# Interface review of a minibinder against UPF0213 protein PA14_14150

The target was the UPF0213 protein PA14_14150 from Pseudomonas aeruginosa, and the starting design was a helical minibinder of 75 residues. Every structure described here, and every gain, loss or tie, was computed rather than measured.

Target sequence: MSEATAATAAIGKCWSVYLVRAENGALYCGISDDPLRRFDTHCSGKGARFFHSSPARALVYVEACASKGDALRRERAIKALSKRAKERLLVGVPVLREVGEPAI

Starting design: PRTLAARLNRLFPRSADFRRLAQLAGEGKLTEAEFEAYVARFVGPDASARRRRAARAQLALFIRLYNEKRRRRAQ

Computed backbone of the complex, before any changes:
């Protein structure tokens, strides 16, 4: 039996703040206990209304937090950043996941 | 906090050490001790339990992302 899979699963779900790039270049900030699945939901059209006018295209940032409270505070902080400041978080960060990438 | 998180997003996908760790995890060969040793390299010996928990979660997410991409490229 794989210890690595068990070890990562034993950590369980952890609330994260994340950023999604929309087709028009805008950045959406949210929190989730499964940001990869939540990103896929946004891409399917069943997610946030933010994406109705400009579809979700790329997951560009994920920051795992110790608690939901920490994630909520971090979300508020990131949303308060100017667009330029949000873009500075992303300098040198590769796209983490793109629309159309299969989930496992 | 925000600068560290940005550095971790930049580092984990690119490090040769990370790639080796993620490959072991995908093959079911990464031990808990190896996982925790890697976490300790980034948070340091005096990190709080909260900081360690967040780092473990971050690493686990990136391992999942790496191995999903690796499987896609192999198809």
């Amino acid at each position: 039996m794989s210890e690595a899979t068990a070890a990562t699963a034993a950590i369980g779900k952890c609330w994260s703040v994340y950023l999604v790039r929309a087709e028009n270049g805008a950045l959406y900030c949210g929190i989730s206990d499964d940001p990869l699945r939540r990103f896929d939901t946004h891409c399917s059209g069943k997610g946030a209304r933010f994406f109705h006018s400009s579809p979700a295209r790329a997951l560009v940032y994920v920051e795992a937090c110790a608690s939901k409270g920490d994630a909520l505070r971090r979300e508020r902080a990131i949303k308060a950043l100017s667009k330029r400041a949000k873009e500075r978080l992303l300098v040198g960060v590769p796209v983490l996941r793109e629309v159309g990438e299969p989930a496992i | 906090p925000r600068t560290l998180a940005a550095r971790l997003n930049r580092l984990f996908p690119r490090s040769a050490d990370f790639r080796r760790l993620a490959q072991l995890a995908g093959e079911g060969k990464l031990t808990e001790a190896e996982f925790e040793a890697y976490v300790a390299r980034f948070v340091g010996p005096d990190a709080s339990a909260r900081r360690r928990r967040a780092a473990r979660a971050q690493l686990a997410l990136f391992i999942r992302l790496y191995n999903e991409k690796r499987r896609r490229r192999a198809q």

The binder rested on the target mainly through two helices. In helix 1, Asn9, Arg10 and Arg14 hydrogen-bonded to the target backbone at Val62, Val91 and Gly92, respectively. In helix 4, Gln58 bonded to the backbone of target strand residues Val62 and Ala64, while Leu61, Phe62 and Leu65 covered a hydrophobic surface formed by target Pro35, Leu36 and Leu96. Salt bridges joined binder Arg50, Arg64, Glu68 and Arg72 to target Asp70, Asp34, Arg97 and Glu101, in that order.

Each variant was built on the best design so far and compared with it. All substitutions were in the binder.

## The edge facing the target's N-terminus

The first variant changed leucine 30 to isoleucine, at a loop position that only grazed target Glu3. The predicted effect was neutral, and the starting design was kept. Ile30 lay against target Ala4 and the backbone of binder Ala25 bonded to target Ser2, while binder Arg14 lost its bond to target Gly92. These small exchanges may have offset one another.

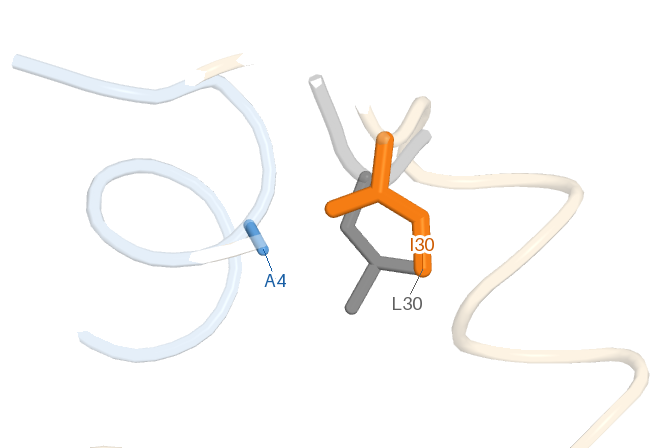
Leucine 30 to isoleucine beside target Ala4, with the old side chain in gray, the new one in orange and target residues in blue. Only one of the repeated predictions is pictured each time, with dashes for its possible hydrogen bonds; the text goes by what most predictions agree on, which may be fewer bonds.

In helix 3, the substitution of glutamate 32 to isoleucine replaced a residue in faint contact with target Glu3 and Ala7. This variant performed about the same in silico and was set aside. The pose shifted, Ile32 met target Thr5, and the nearby binder backbone bonded to target Ser2. Extra contact with this end of the target seemed to count for little.

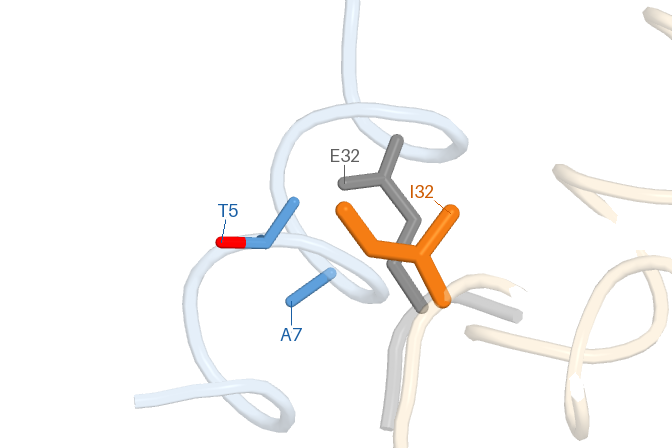
Glutamate 32 to isoleucine, shown with target Thr5 and Ala7.

## Helix 4 beside target Cys14 and Val62 to Ala66

The next variant combined serine 15 to aspartate with alanine 57 to glycine. Ser15 sat in a loop with no lasting target contact, whereas Ala57, in helix 4, rested on target Cys14. The modelled interface improved greatly, and this became the best design so far.

Asp15 found no stable partner, and Gly57 only skimmed target Ile11, Cys14 and Ala64. One helical turn away, however, binder Arg53 now lay against target Ala66 and bonded to its backbone. Glycine usually costs helix stability, but removing a methyl group may have let this helix seat better. Neither substitution was tested alone, so the gain belongs to the pair.

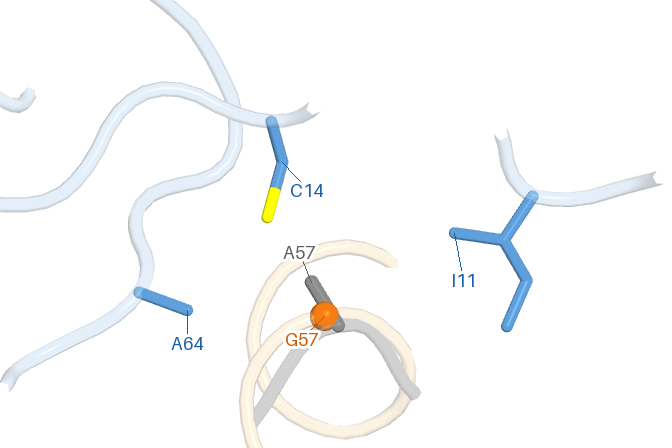
Alanine 57 to glycine among target Ile11, Cys14 and Ala64.

Lysine 29 to arginine was then paired with alanine 60 to arginine. The loop residue Lys29 had no regular partner, and Ala60 touched target Ile11. The result was essentially a tie, so neither was carried forward. Neither arginine engaged the target consistently. In a shifted pose, binder Arg10 gained a bond to the target backbone and Arg14 lost one, plausibly an even trade.

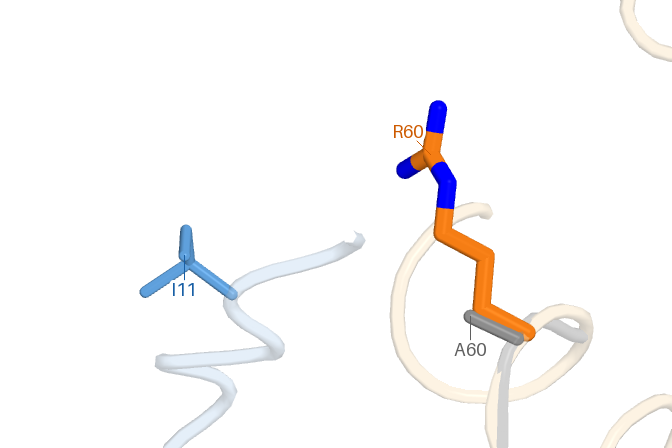
Alanine 60 to arginine, shown with target Ile11.

Another variant changed glutamate 32 to arginine and alanine 54 to valine, residues then resting on target Ala7 and Cys65, respectively. The modelled interface neither improved nor deteriorated, and the best design so far stood. Arg32 bonded to the backbone of target Ala7, and the branched Val54 spread across target Ala64, Cys65 and Ala66. There was apparently room for valine, although the broader contact brought no evident benefit.

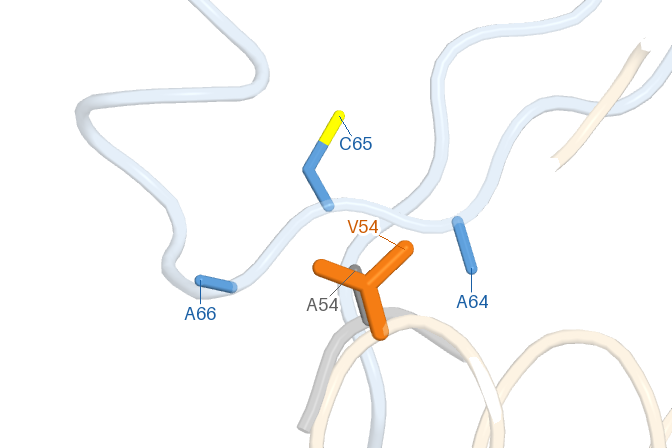
Alanine 54 to valine against target Ala64, Cys65 and Ala66.

Four substitutions came together next: alanine 33 to glutamate, glycine 57 to leucine, asparagine 67 to leucine and lysine 69 to tryptophan. Ala33 and Asn67 had no persistent contacts, Gly57 skimmed target Ile11, Cys14 and Ala64, and Lys69 bonded to the backbone of target Leu96. The variant slightly underperformed in silico and was dropped.

Leu57 reached target Ala66, and Trp69 lay against target Arg97 and Glu101, hydrogen-bonding to the latter. The pose shifted, and binder Phe35 left target Thr8 and Ile11. Bulk at position 57 may have displaced the helix, though the other substitutions could also be responsible.

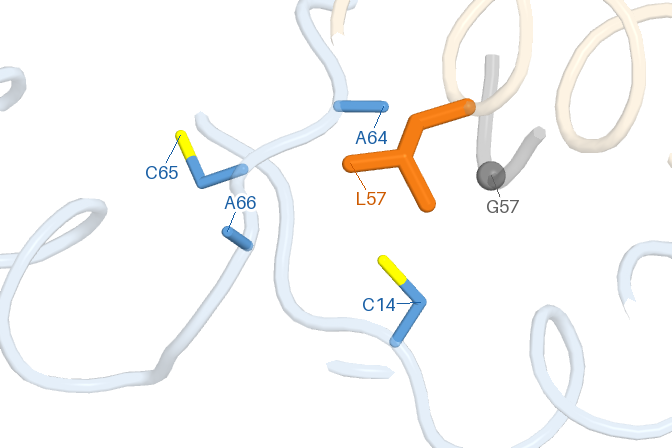
Glycine 57 to leucine, shown with target Cys14, Ala64, Cys65 and Ala66.

Arginine 53 to leucine was tested alone, replacing the side chain that touched target Ala66 and bonded to its backbone. The predicted effect was strongly negative, and arginine stayed. The binder adopted a different pose, with the backbone of Leu53 bonded to that of target Ala64. A leucine side chain cannot donate hydrogen bonds, which suggests that arginine's long polar reach had helped position the helix.

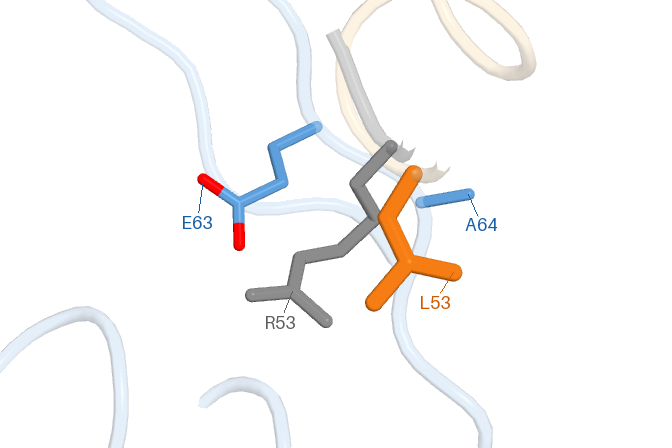
Arginine 53 to leucine near target Glu63 and Ala64, with the old binder laid onto the new pose.

Arginine 53 to isoleucine was combined with leucine 65 to tyrosine, altering both the contact with target Ala66 and a hydrophobic contact with target Leu36 and Leu96. The modelled interface deteriorated sharply, and the variant was discarded. No reliable pose emerged, so contacts cannot explain the result. Losing arginine's hydrogen bond and crowding the leucine site with a larger, more polar ring are both plausible causes.

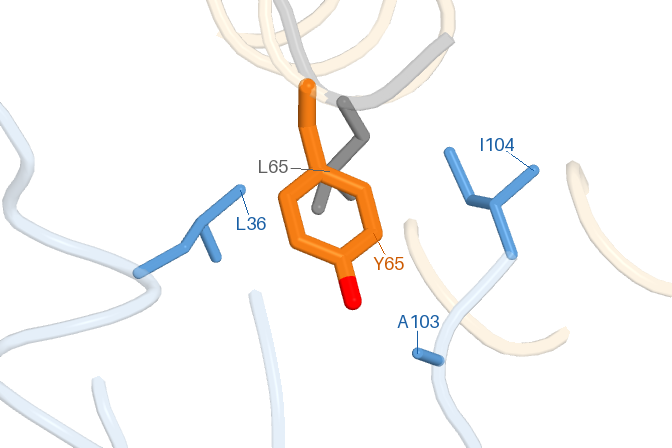
Leucine 65 to tyrosine with target Leu36, Ala103 and Ile104, the old binder superimposed on the new pose.

Glutamine 58 to histidine changed the residue bonded to the backbone of target Val62 and Ala64. This variant outperformed the best design so far in silico and replaced it. His58 kept the bond to target Ala64 and pressed against target Val62, Glu63 and Ala64. Elsewhere, binder Phe12 reached target Leu96, and binder Lys69 formed a salt bridge with target Glu101. In this setting, the flat ring probably helped by covering more of the strand while still offering a hydrogen bond.

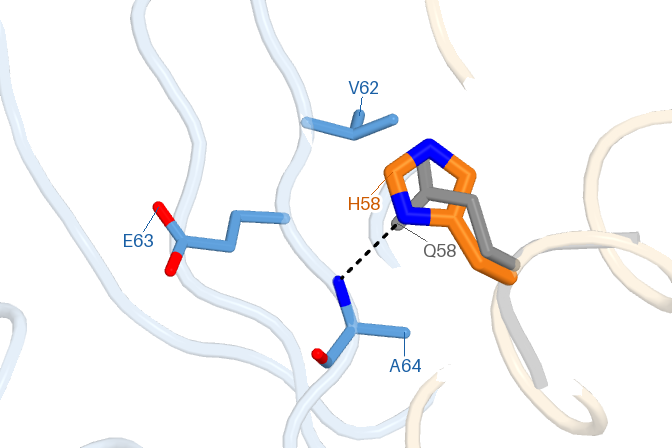
Glutamine 58 to histidine along target Val62, Glu63 and Ala64.

## The patch around target Leu96 and its flanks

Glutamate 32 to arginine was next joined by phenylalanine 62 to tryptophan. Glu32 touched target Ala7, and Phe62 spanned target Val62 and Leu96. The predicted effect was negligible, and the variant was not adopted. Arg32 only brushed the target, while Trp62 held target Leu96 but not Val62. New bonds from binder Arg10 to the target backbone may have balanced the lost packing, including that of binder Phe12.

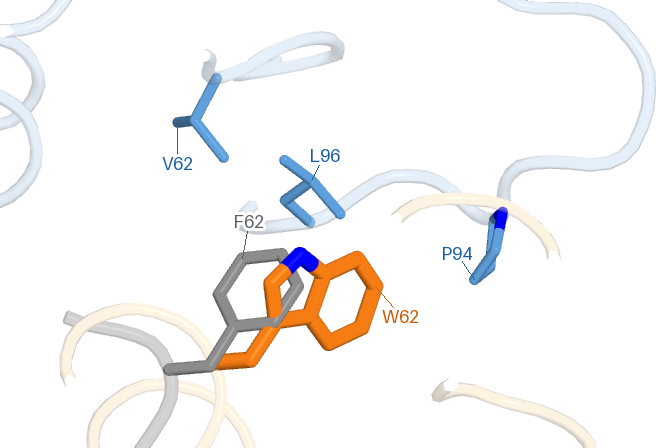
Phenylalanine 62 to tryptophan, shown with target Val62, Pro94 and Leu96.

A broader variant changed lysine 29 to isoleucine, arginine 50 to phenylalanine, leucine 65 to tyrosine and arginine 72 to tyrosine. Lys29 grazed target Ala4, Arg50 paired with target Asp70, Leu65 covered target Leu36 and Leu96, and Arg72 bonded to the backbone of target Glu101 and Pro102. It underperformed by a wide margin in silico and was rejected.

The binder could not be placed with confidence. Both arginines had sat near positive target residues, Arg73 and Arg97, but their polar contacts may have outweighed that repulsion. Tyrosine at position 65 was again a suspect, though it was never isolated.

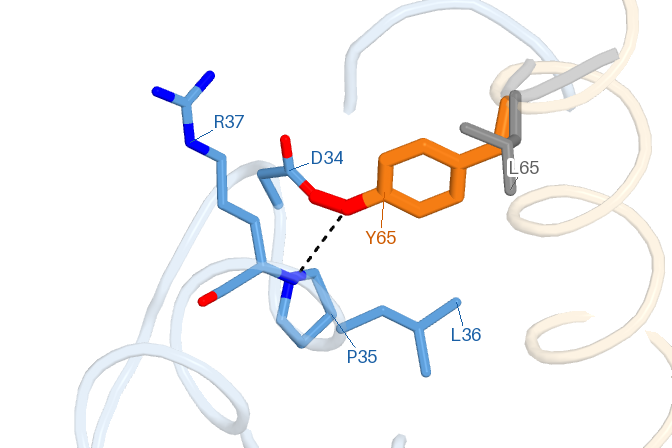
Leucine 65 to tyrosine with target Asp34, Pro35, Leu36 and Arg37, the old binder overlaid on the new pose.

The following variant carried phenylalanine 12 to isoleucine, histidine 58 to glutamine, phenylalanine 62 to tyrosine and leucine 65 to valine. His58 lay along the target strand, and the other three all touched target Leu96. The modelled interface deteriorated, so none was kept.

Gln58 restored the bond to target Val62, and Val65 still reached target Leu36 and Leu96. However, Ile12 made no sustained contact, Tyr62 only brushed target Val93 and Pro94, and binder Leu61 left target Pro35. Thinner hydrophobic coverage is a likely explanation.

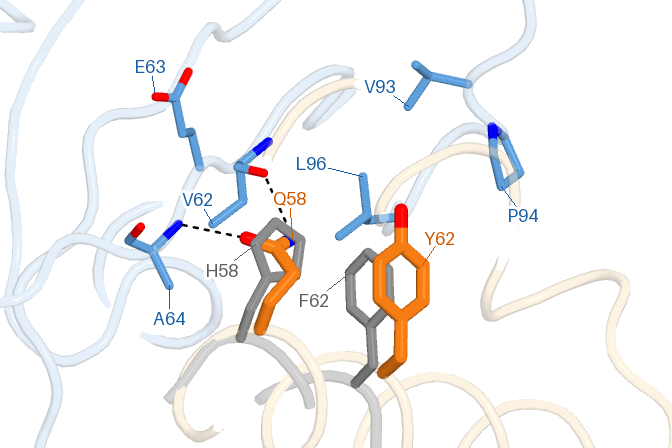
Histidine 58 to glutamine and phenylalanine 62 to tyrosine, with target Val62 to Ala64, Val93, Pro94 and Leu96.

Phenylalanine 12 to leucine and alanine 54 to valine altered contacts with target Leu96 and Cys65, respectively. The pair came out about level in silico and was not retained. Leu12 had no consistent partner, while Val54 covered target Cys65 and Ala66, and helix 1 regained contacts with target Gly92 and Pro94. Either the Phe12 contact mattered little or these gains compensated for it.

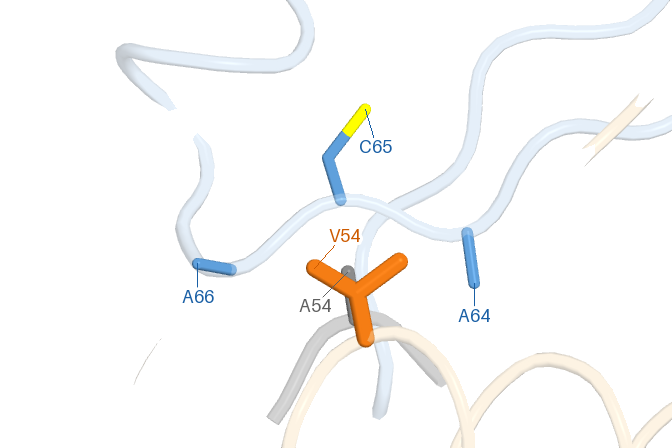
Alanine 54 to valine beside target Ala64, Cys65 and Ala66.

## The target strand and the two ends of the binder

One variant combined asparagine 9 to methionine, lysine 29 to isoleucine, arginine 71 to phenylalanine and arginine 72 to phenylalanine. Asn9 bonded to the target backbone at Val62, and Arg72 did so at Glu101 and Pro102. Lys29 and Arg71 lightly touched target Ala4 and Ile104, respectively. The predicted effect was large and negative, and the variant was dropped. Its pose was too uncertain to interpret, but none of the new side chains could donate a hydrogen bond, so anchors at both ends may have been lost.

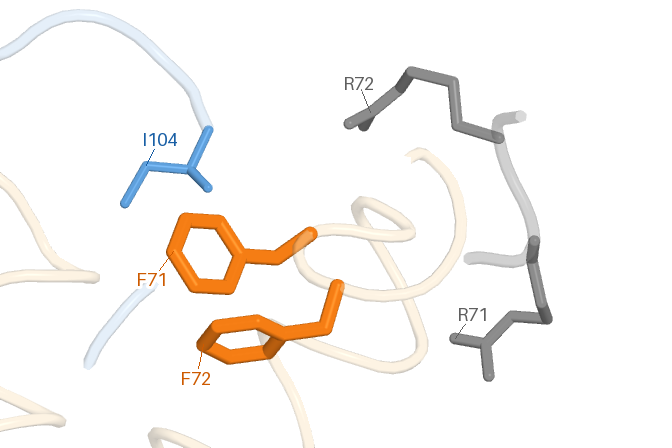
Arginine 71 to phenylalanine and arginine 72 to phenylalanine near target Ile104, with the old binder laid onto the new pose.

Another combined alanine 54 to valine, histidine 58 to glutamine, alanine 60 to arginine and phenylalanine 62 to tryptophan. Ala54 had touched target Cys65, His58 the target strand, Ala60 target Ile11, and Phe62 target Val62 and Leu96. The modelled interface improved, making this the best design so far.

In a shifted pose, Val54 covered target Cys65 and Ala66, Gln58 bonded to the backbone of target Val62 and Ala64, and Trp62 spanned target Pro94 and Leu96. Arg60 had no fixed partner, while binder Thr3 gained a bond to target Glu63. Each substitution had already appeared in a neutral or poorer variant, so the benefit probably depended on the combination and the new seating.

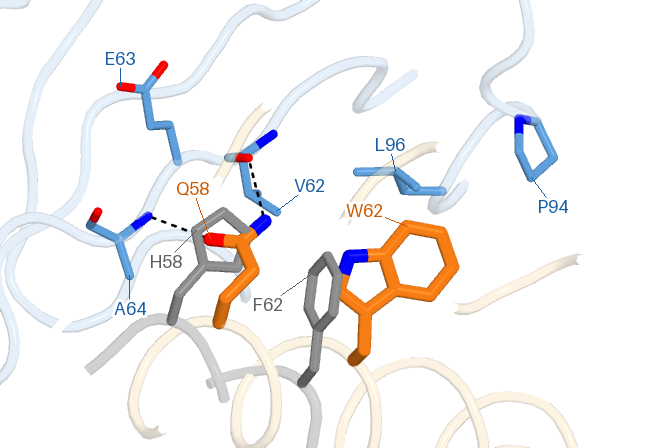
Histidine 58 to glutamine and phenylalanine 62 to tryptophan, with target Val62 to Ala64, Pro94 and Leu96.

Proline 1 to glutamine was then tried with glycine 57 to alanine. Pro1 grazed target Arg74, and Gly57 skimmed target Cys14 and Ala64. The variant underperformed in silico and was not kept. Gln1 made no lasting contact, Ala57 rested on target Cys14 again, and binder Leu61 lost target Pro35. This fits the idea that a side chain at position 57 disturbs the seating of helix 4, although losing the proline may have contributed.

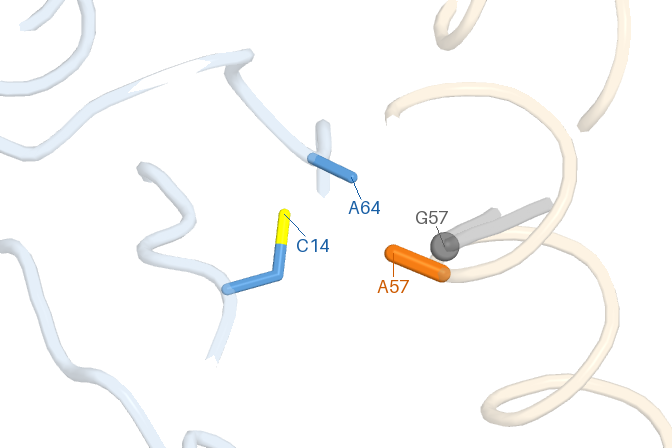
Glycine 57 to alanine, shown with target Cys14 and Ala64.

## What the target surface asks of a binder

The best design overall carried serine 15 to aspartate, alanine 54 to valine, alanine 57 to glycine, alanine 60 to arginine and phenylalanine 62 to tryptophan. It far outperformed the starting design in silico, and its interface was predicted with confidence.

Final design: PRTLAARLNRLFPRDADFRRLAQLAGEGKLTEAEFEAYVARFVGPDASARRRRVARGQLRLWIRLYNEKRRRRAQ

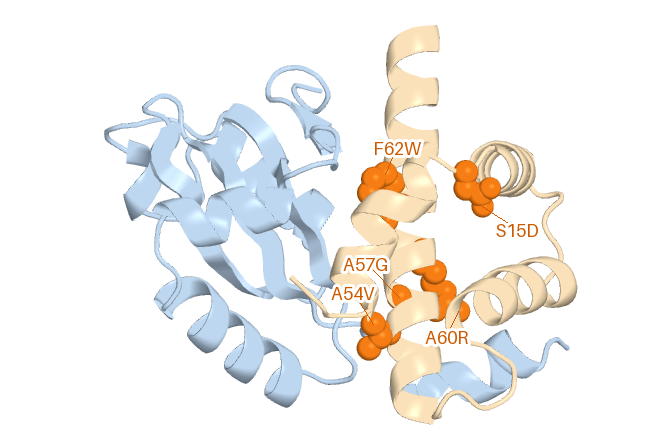
The whole final complex, with the target in pale blue, the binder in pale orange and side chains that differ from the start as orange spheres.

The predictions favor hydrogen-bond donors facing the backbone of target Val62 and Ala64: asparagine at binder position 9 and, depending on its neighbors, glutamine or histidine at 58. Beside them, they favor hydrophobic cover for target Pro35, Leu36 and Leu96, with leucines at binder positions 61 and 65 and phenylalanine or tryptophan at 62. Binder position 54 accepted alanine or valine. Glycine appeared preferable at 57, although that position never changed alone.

The predictions also favor keeping binder Arg53, whose replacement by leucine was very costly, even though it was not among the final design's contacts. The case for binder Arg50 and Arg72, like that for Asn9, rests on combined substitutions. On this evidence, avoid exchanging these polar residues for hydrophobic ones, be wary of tyrosine at binder positions 62 and 65, and expect little from added contact with the target's N-terminus.